Side-chain swaps in a minibinder against a DUF2521 family protein

The target is a DUF2521 family protein from Bacillaceae.

Target sequence: MGVIFTFKEKRRQKQMIFEKRALRELSLESLRASISRFLKEQPIKNRSIESIMEDYFLESAIESYLLGARYSKFSYYGEQVDAIRNRSLEEEKHLVNHLYHYFYFAGGLEDAANKQEVIYEKCKGFVETWWREGFHKGERRYKLRLIR

Starting binder: MSEEELEKKEEKKRVLPLYKYFKKIFEGKDKKYDKAFKEIFKNLSPDSPEEFRAFMKEAKIYRDKRFKKILKYLKEVLEDDDDDEEEEEEEEE

The predicted pose of the binder on its target:
Amino acid sequence: MGVIFTFKEKRRQKQMIFEKRALRELSLESLRASISRFLKEQPIKNRSIESIMEDYFLESAIESYLLGARYSKFSYYGEQVDAIRNRSLEEEKHLVNHLYHYFYFAGGLEDAANKQEVIYEKCKGFVETWWREGFHKGERRYKLRLIR
Amino acid sequence: MSEEELEKKEEKKRVLPLYKYFKKIFEGKDKKYDKAFKEIFKNLSPDSPEEFRAFMKEAKIYRDKRFKKILKYLKEVLEDDDDDEEEEEEEEE
Repeated sequence: MGVIFTFKEKRRQKQMIFEKRALRELSLESLRASISRFLKEQPIKNRSIESIMEDYFLESAIESYLLGARYSKFSYYGEQVDAIRNRSLEEEKHLVNHLYHYFYFAGGLEDAANKQEVIYEKCKGFVETWWREGFHKGERRYKLRLIR
Repeated sequence: MSEEELEKKEEKKRVLPLYKYFKKIFEGKDKKYDKAFKEIFKNLSPDSPEEFRAFMKEAKIYRDKRFKKILKYLKEVLEDDDDDEEEEEEEEE
């Protein structure tokens, strides 16, 4: 039974290749260490909610990592990482906003306006850290393939 | 066993715990999330509930799409479905 792929579906499949390659380099241990470090700096007082927030940070880290890996292909075309990151800024902003709102509502920080900006910047940094990690893993795999 | 087969075996060892954890979250954690969000909702100010409800609805739809994608990717790595891995270089023309 043959499957007919549109141009959009074929492009999507190629993007999946970079993301899957980067996932092969990702470990639960490194994710948990990163999340634990973040939550140690910004503790959540409600213990029953803290475990759920670890799951949301795990999701956010993986999504950020995959986003960076997807965009790493533009490094092959000679584009600088900061320019490549500008291409993904809207998608990154979406990830940051989702993480921020989960943390904000779960952490009970809605009544501390000056803490809101600090928390948002930390969420932004968390997303950027995993974006760059995924970018580097994708970039390394792509370059090794070309050398071969 | 080739070096490529050894590398894939090591990748599967690394990926398997992540897949099991993520699958457990996706298949069994909706009740946990619902309970936690109900507790958060009880403590929100009156000005927050509608914004939070709108966020929860949108976040649930987004989460479900991303979890399915991630689970599919991890499952493909574990099952060694790598026909897509070497689809190549035809775009470099």

Every structure and binding effect described here is predicted by computer, and none is measured.

1. Is V77I + D80E a favourable change to the starting binder? Yes, it is predicted to be, and this mutant becomes the baseline. In helix 3, V77 touches only target R24, whereas the larger I77 also reaches K20 and L23. In the tail, D80 has no steady partner, but the longer E80 forms salt bridges with target K20 and R24. Either swap could explain the gain.

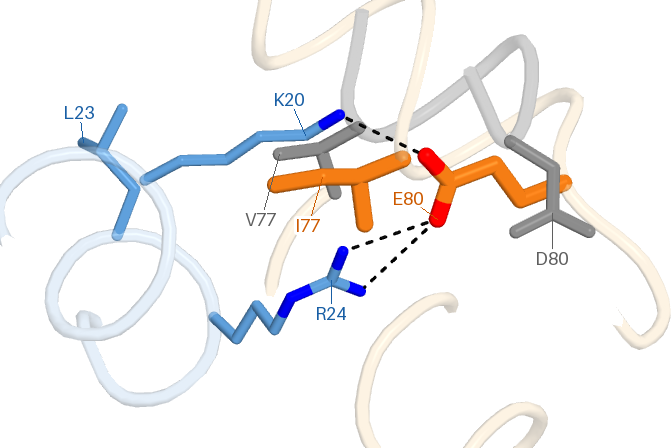
V77I + D80E beside target K20, L23 and R24, with old side chains gray, new ones orange and target residues blue. These views use one predicted model apiece and draw its polar contacts as dashes; the text follows the consensus of the predictions, so the two can differ.

2. Is binding impaired by R63K + I77V? Yes, severely in the prediction, which finds no reliable placement for the mutant. Baseline R63, in helix 3, lies against target Y56. Lysine keeps the charge but lacks arginine's flat end, while valine reverses an earlier swap. Their separate effects are unknown.

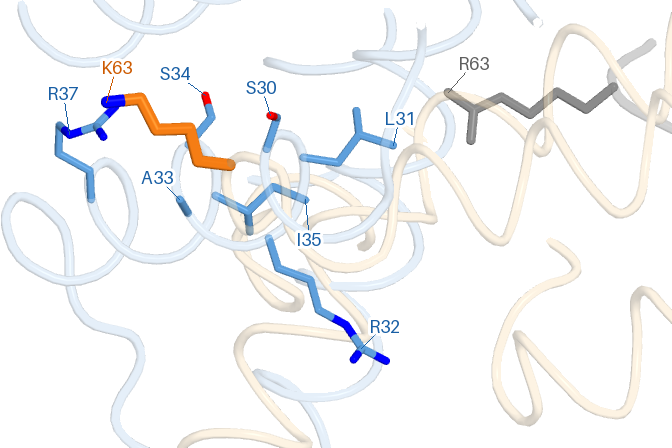
R63K overlaid on the baseline pose, with target L31, R32 and I35 among the residues drawn.

3. Gain, loss or no change from R14W + Y21I? A large predicted loss, with no dependable docking. In helix 1, R14 hydrogen-bonds to the backbone of target R24 and pairs with E25, while binder Y21 hydrogen-bonds to target D55 and touches L58. Tryptophan lacks the charge and isoleucine the hydroxyl, so two polar anchors may be at stake.

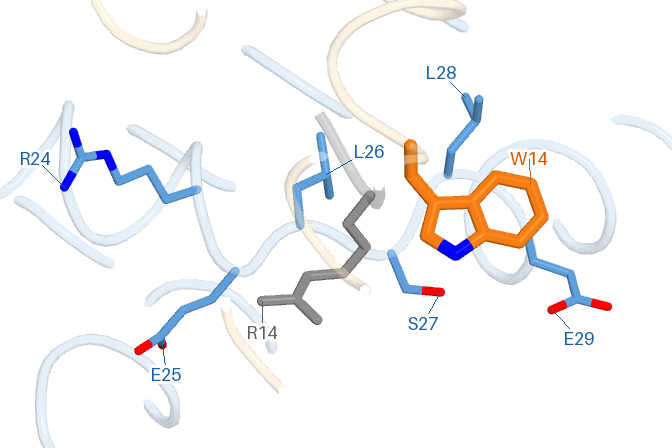
R14W near target R24, E25, L26 and S27.

4. Is the L18F + E80Y mutant a weaker or stronger partner? Much weaker, the modelling suggests, and its position is uncertain. L18, in helix 1, nestles against target L26 and L28, where a rigid ring may not fit. Tyrosine also cannot replace the salt bridges from binder E80 to target K20 and R24.

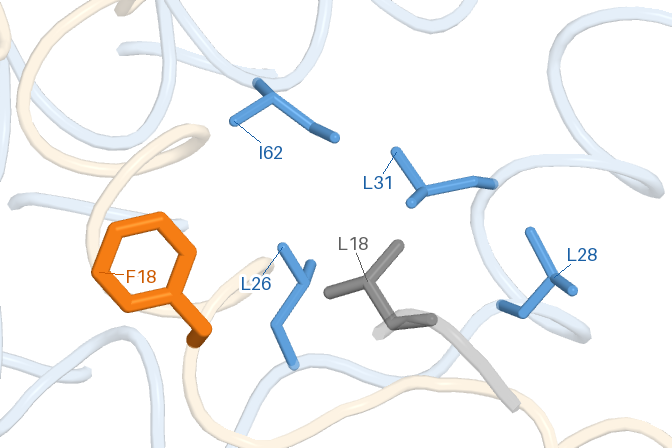
L18F overlaid on the baseline pose, near target L26, L28, L31 and I62.

5. How would binding shift with I70L + E89R? It is expected to weaken sharply, and no trustworthy complex emerges. I70, in helix 3, meets target I62 and L66, which may prefer its branching to leucine's. The tail's E89 only grazes target K14, but arginine could introduce repulsion.

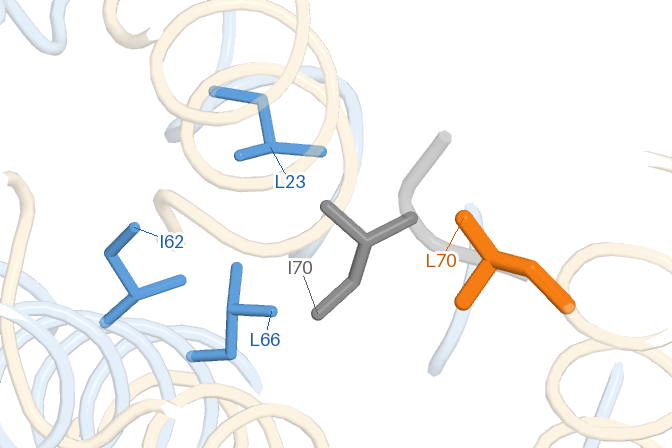
I70L overlaid on the baseline pose, near target L23, I62 and L66.

6. Does I77L + E89A favour binding? No, it is computed to be unfavourable. L77 keeps target R24 but loses K20 and L23, and A89 gives up a faint contact with target K14. Binder E80 also loses its bridge to target R24, and binder Y33 its hydrogen bond to D55. Isoleucine's shape may fit better, though that swap is not tested alone.

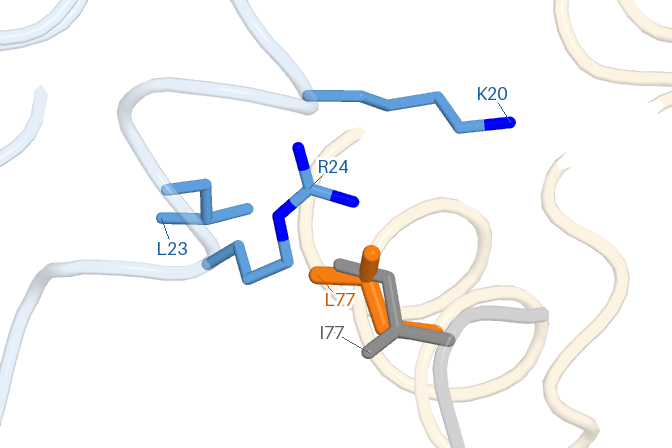
I77L beside target K20, L23 and R24.

7. Does E80N + E90I impair binding? Yes, heavily by prediction, leaving no credible pose. E90, in the tail, has no steady partner to lose. Asparagine at 80 is too neutral to form glutamate's salt bridges with target K20 and R24, which makes it the likelier culprit.

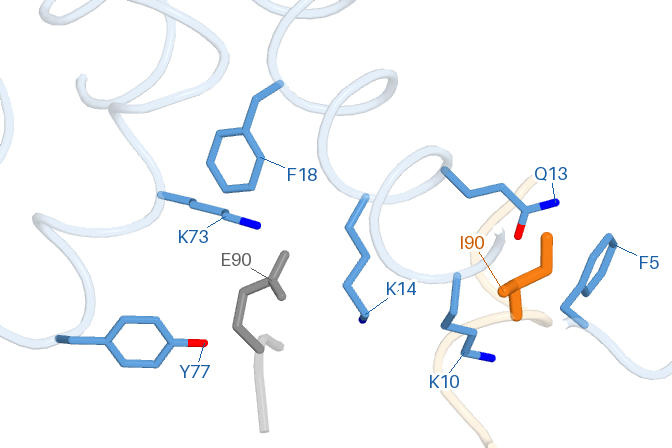
E90I overlaid on the baseline pose, with target K10, Q13 and K14 among the residues drawn.

8. Gain, loss or no change from E87Y + E89P? A large modelled loss, without a reliable placement. These tail glutamates merely brush target R21 and K14, respectively, so their contacts hardly explain it. Reduced negative charge or proline's stiffness might matter.

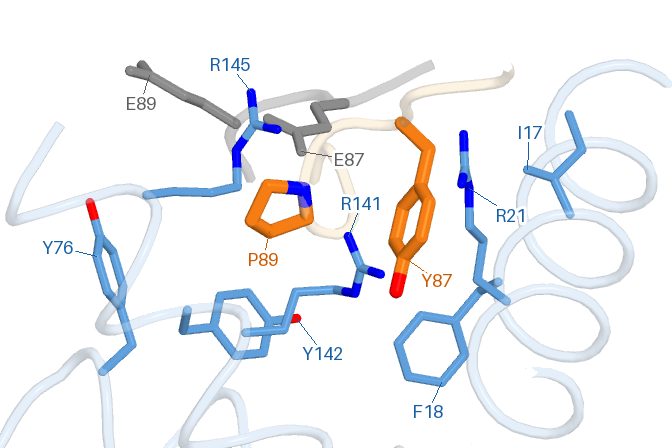
E87Y + E89P with target F18, R21, Y142 and R145 among the residues drawn.

9. Is F67I + E93D a weaker or stronger partner? Much stronger in the prediction, and it becomes the baseline. In helix 3, I67 touches target E59 just as F67 does, and the last residue has no steady partner either way. Elsewhere, binder F22, K35 and E39 gain contacts with target E59, S48 and N46, respectively. The smaller side chain may let the helices settle better, but neither swap is isolated.

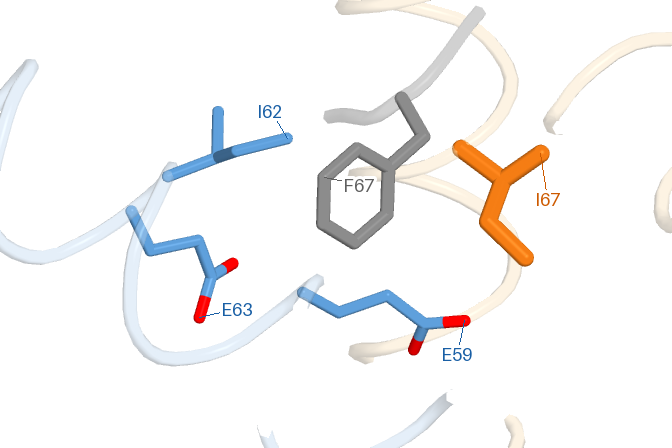
F67I beside target E59, I62 and E63.

10. How would binding shift with E39A + Y73R? It would be expected to weaken greatly. In helix 2, A39 keeps target I49 but loses the hydrogen bond to N46. In helix 3, Y73 spreads across target M16, E19, K20 and L23 and hydrogen-bonds to E19, whereas R73 holds only L23 and a salt bridge to E19. Binder R14 also slips off target E25, L26 and S27.

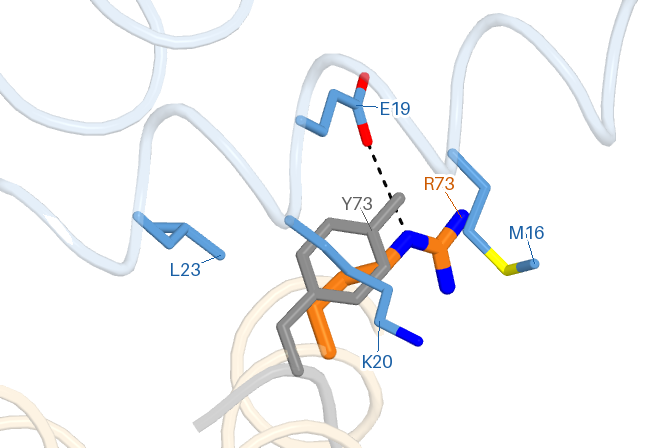
Y73R beside target M16, E19, K20 and L23.

11. Is K29M + Y73R favourable? No, predicted binding falls. Loop position 29 has no steady partner before or after. Here R73 retains target M16, K20 and L23 and bridges to E19, yet binder R14 again loses target E25 and L26. A charge pair seems a poor substitute for the ring.

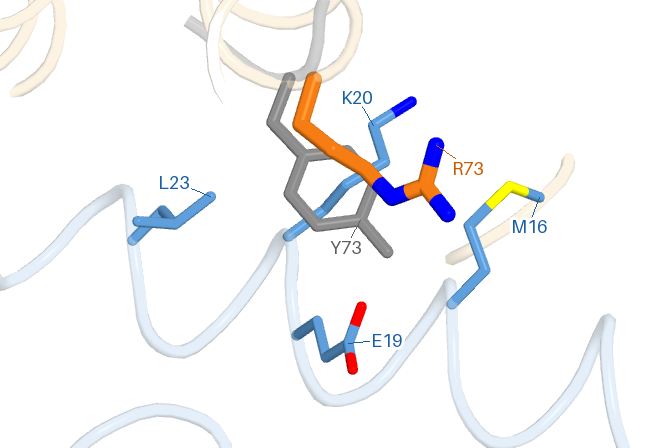
Y73R with target M16, E19, K20 and L23.

12. Is binding impaired by K69R + Y73R? Yes, greatly, according to the model. In helix 3, R69 keeps lysine's bridge to target E19 and adds E63, but sits near the like-charged R70. R73 also pairs with target E19, and binder R14 again leaves E25 and L26. Extra salt bridges do not guarantee a gain.

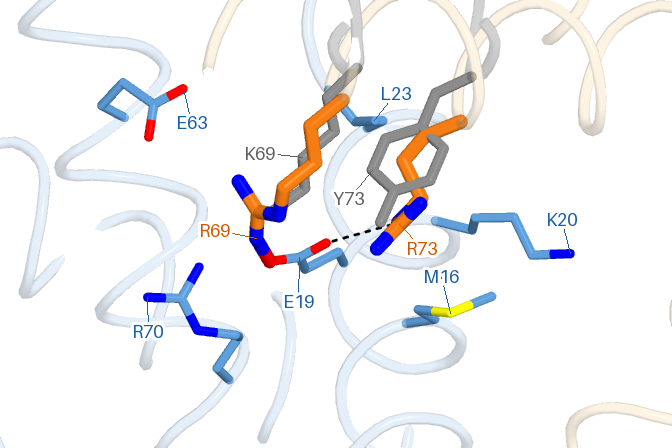
K69R + Y73R near target E19, K20, L23, E63 and R70.

13. Gain, loss or no change from E39A + E76Q? A predicted loss. A39 gives up target N46 and I49. In helix 3, Q76 reduces a salt bridge with target K20 to a hydrogen bond. Binder S45 also loses a hydrogen bond to target E110, and new contacts from binder I40 and L44 to target F105 apparently cannot compensate.

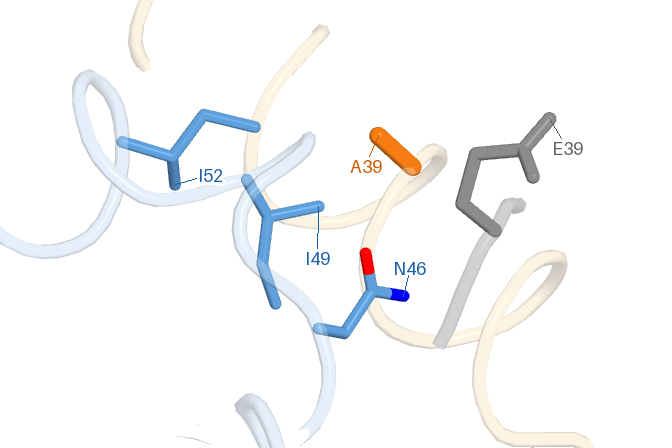
E39A near target N46, I49 and I52.

14. Is S45G + Y73R a weaker or stronger partner? Far weaker as modelled, and the binder shifts position. Loop residue S45 hydrogen-bonds to target E110 through backbone and side chain, while G45 makes no steady contact. R73 holds only target K20 and L23, and binder R14 again loses E25 and L26. Y73R fares poorly with four different companions, which implicates it.

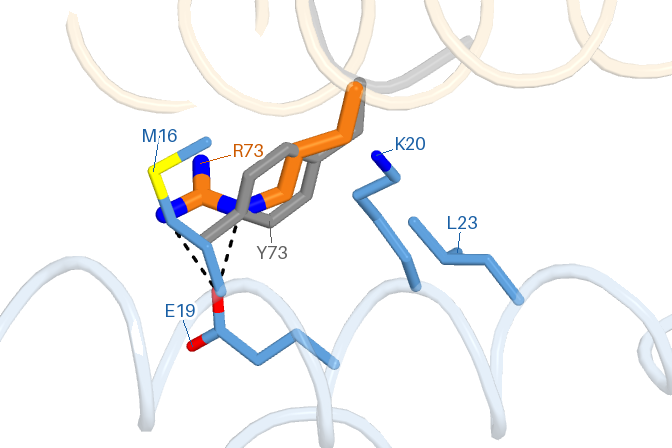
Y73R near target M16, E19, K20 and L23.

15. How would binding shift with K69R + E85V? It is predicted to stay about the same, so the baseline stands. R69 bridges to target E63 as well as E19, while V85, in the tail, loses glutamate's bridge to target R21. The effects may be small or may cancel. This points further to Y73R as the trouble in mutant 12.

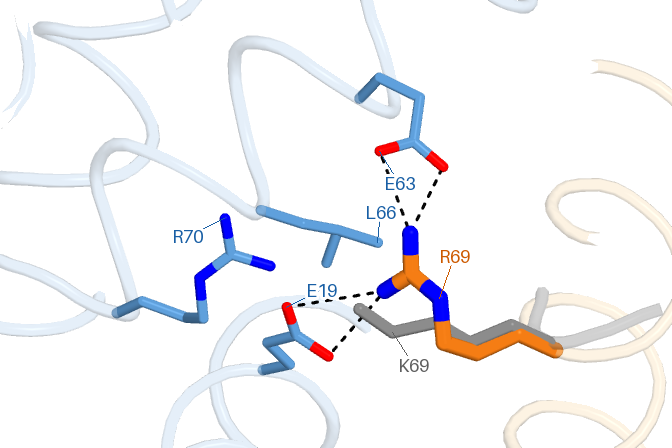
K69R near target E19, E63, L66 and R70.

16. Is K69I + E76N favourable? No, it is computed to be strongly unfavourable. I69 loses the salt bridge to target E19, and the short, neutral N76 scarcely reaches target K20. These adjacent, oppositely charged target residues seem to want complementary charges.

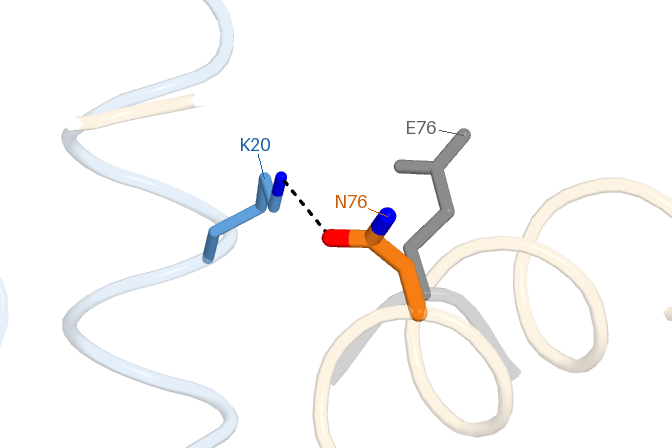
E76N beside target K20.

17. Does F22H + A59S impair binding? Yes, in the prediction, and the pose moves. F22, in helix 1, lies against target L58, E59 and I62, but the more polar histidine only skims the last two. In helix 3, S59 keeps alanine's contact with target Y102 and adds a hydrogen bond. That seems too little, especially as binder Y21 and Y33 lose their hydrogen bonds to target D55.

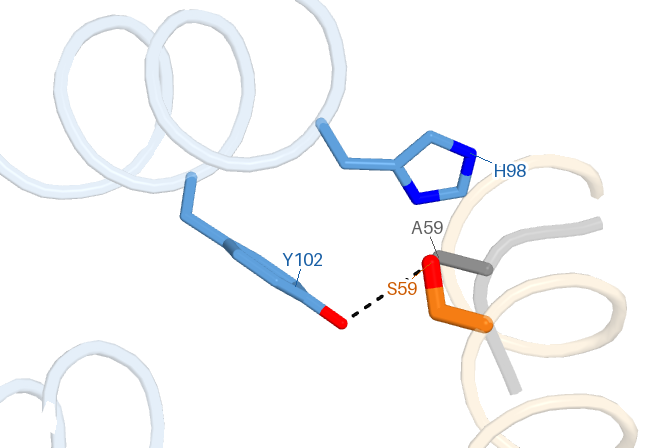
A59S beside target H98 and Y102.

18. Gain, loss or no change from Y33R + E58K? A large predicted loss. In helix 2, Y33 covers target I52, D55 and Y56 and hydrogen-bonds to D55. R33 bridges to D55 and E59 but abandons I52 and Y56, and binder K32 loses target S51, I52 and D55. In helix 3, K58 drops faint contacts with target H94 and H98. Trading a ring for a charge is again the likely cost.

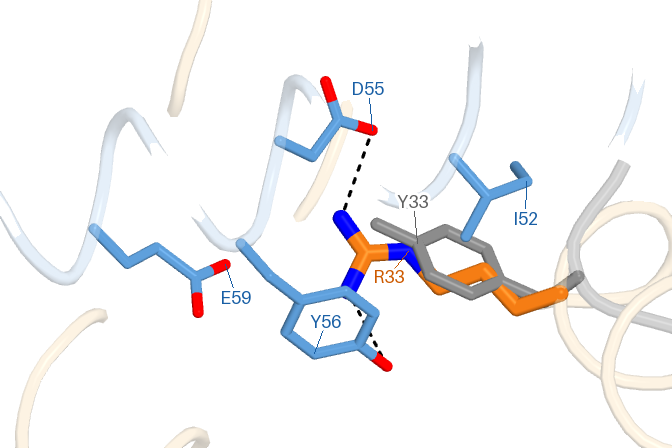
Y33R beside target I52, D55, Y56 and E59.

The best design is mutant 9, carrying F67I + V77I + D80E + E93D. It is predicted to bind far better than the start, with a confidently modelled interface.

Final binder: MSEEELEKKEEKKRVLPLYKYFKKIFEGKDKKYDKAFKEIFKNLSPDSPEEFRAFMKEAKIYRDKRIKKILKYLKEILEEDDDDEEEEEEEED

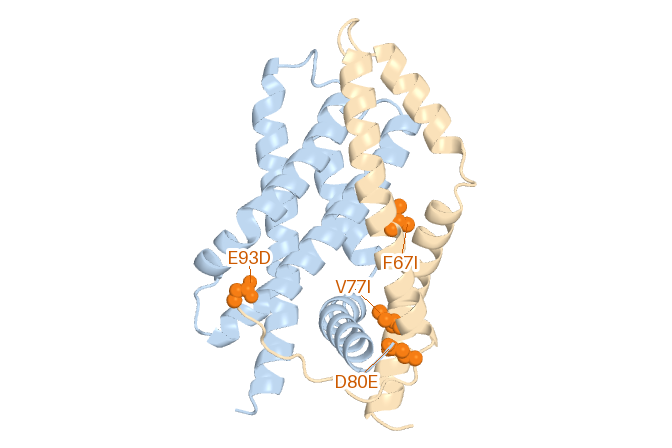
The whole final complex, with the target pale blue, the binder pale orange and side chains that differ from the start as orange spheres.

What does this target want? Because the swaps come in pairs, single-position preferences are inferences. The predictions favour binder tyrosines that combine broad contact with a hydrogen bond: Y73 at target E19, and Y21 and Y33 at target D55. They favour nonpolar L18, F22 and I70 around target L28, L58 and I62, with isoleucine at binder 67 and 77. Binder F52 and F55, both untested, lie against target F105.

Among polar positions, they favour lysine or arginine at binder 69 for target E19, glutamates at 76 and 80 for target K20 and R24, and keeping binder R14, E39, S45 and R63. They disfavour replacing interface tyrosines with arginine, making binder 22 polar, or neutralising the charges facing target E19 and K20. Even conservative swaps and changes to the loosely attached acidic tail deserve caution, since both appear in mutants with large predicted losses.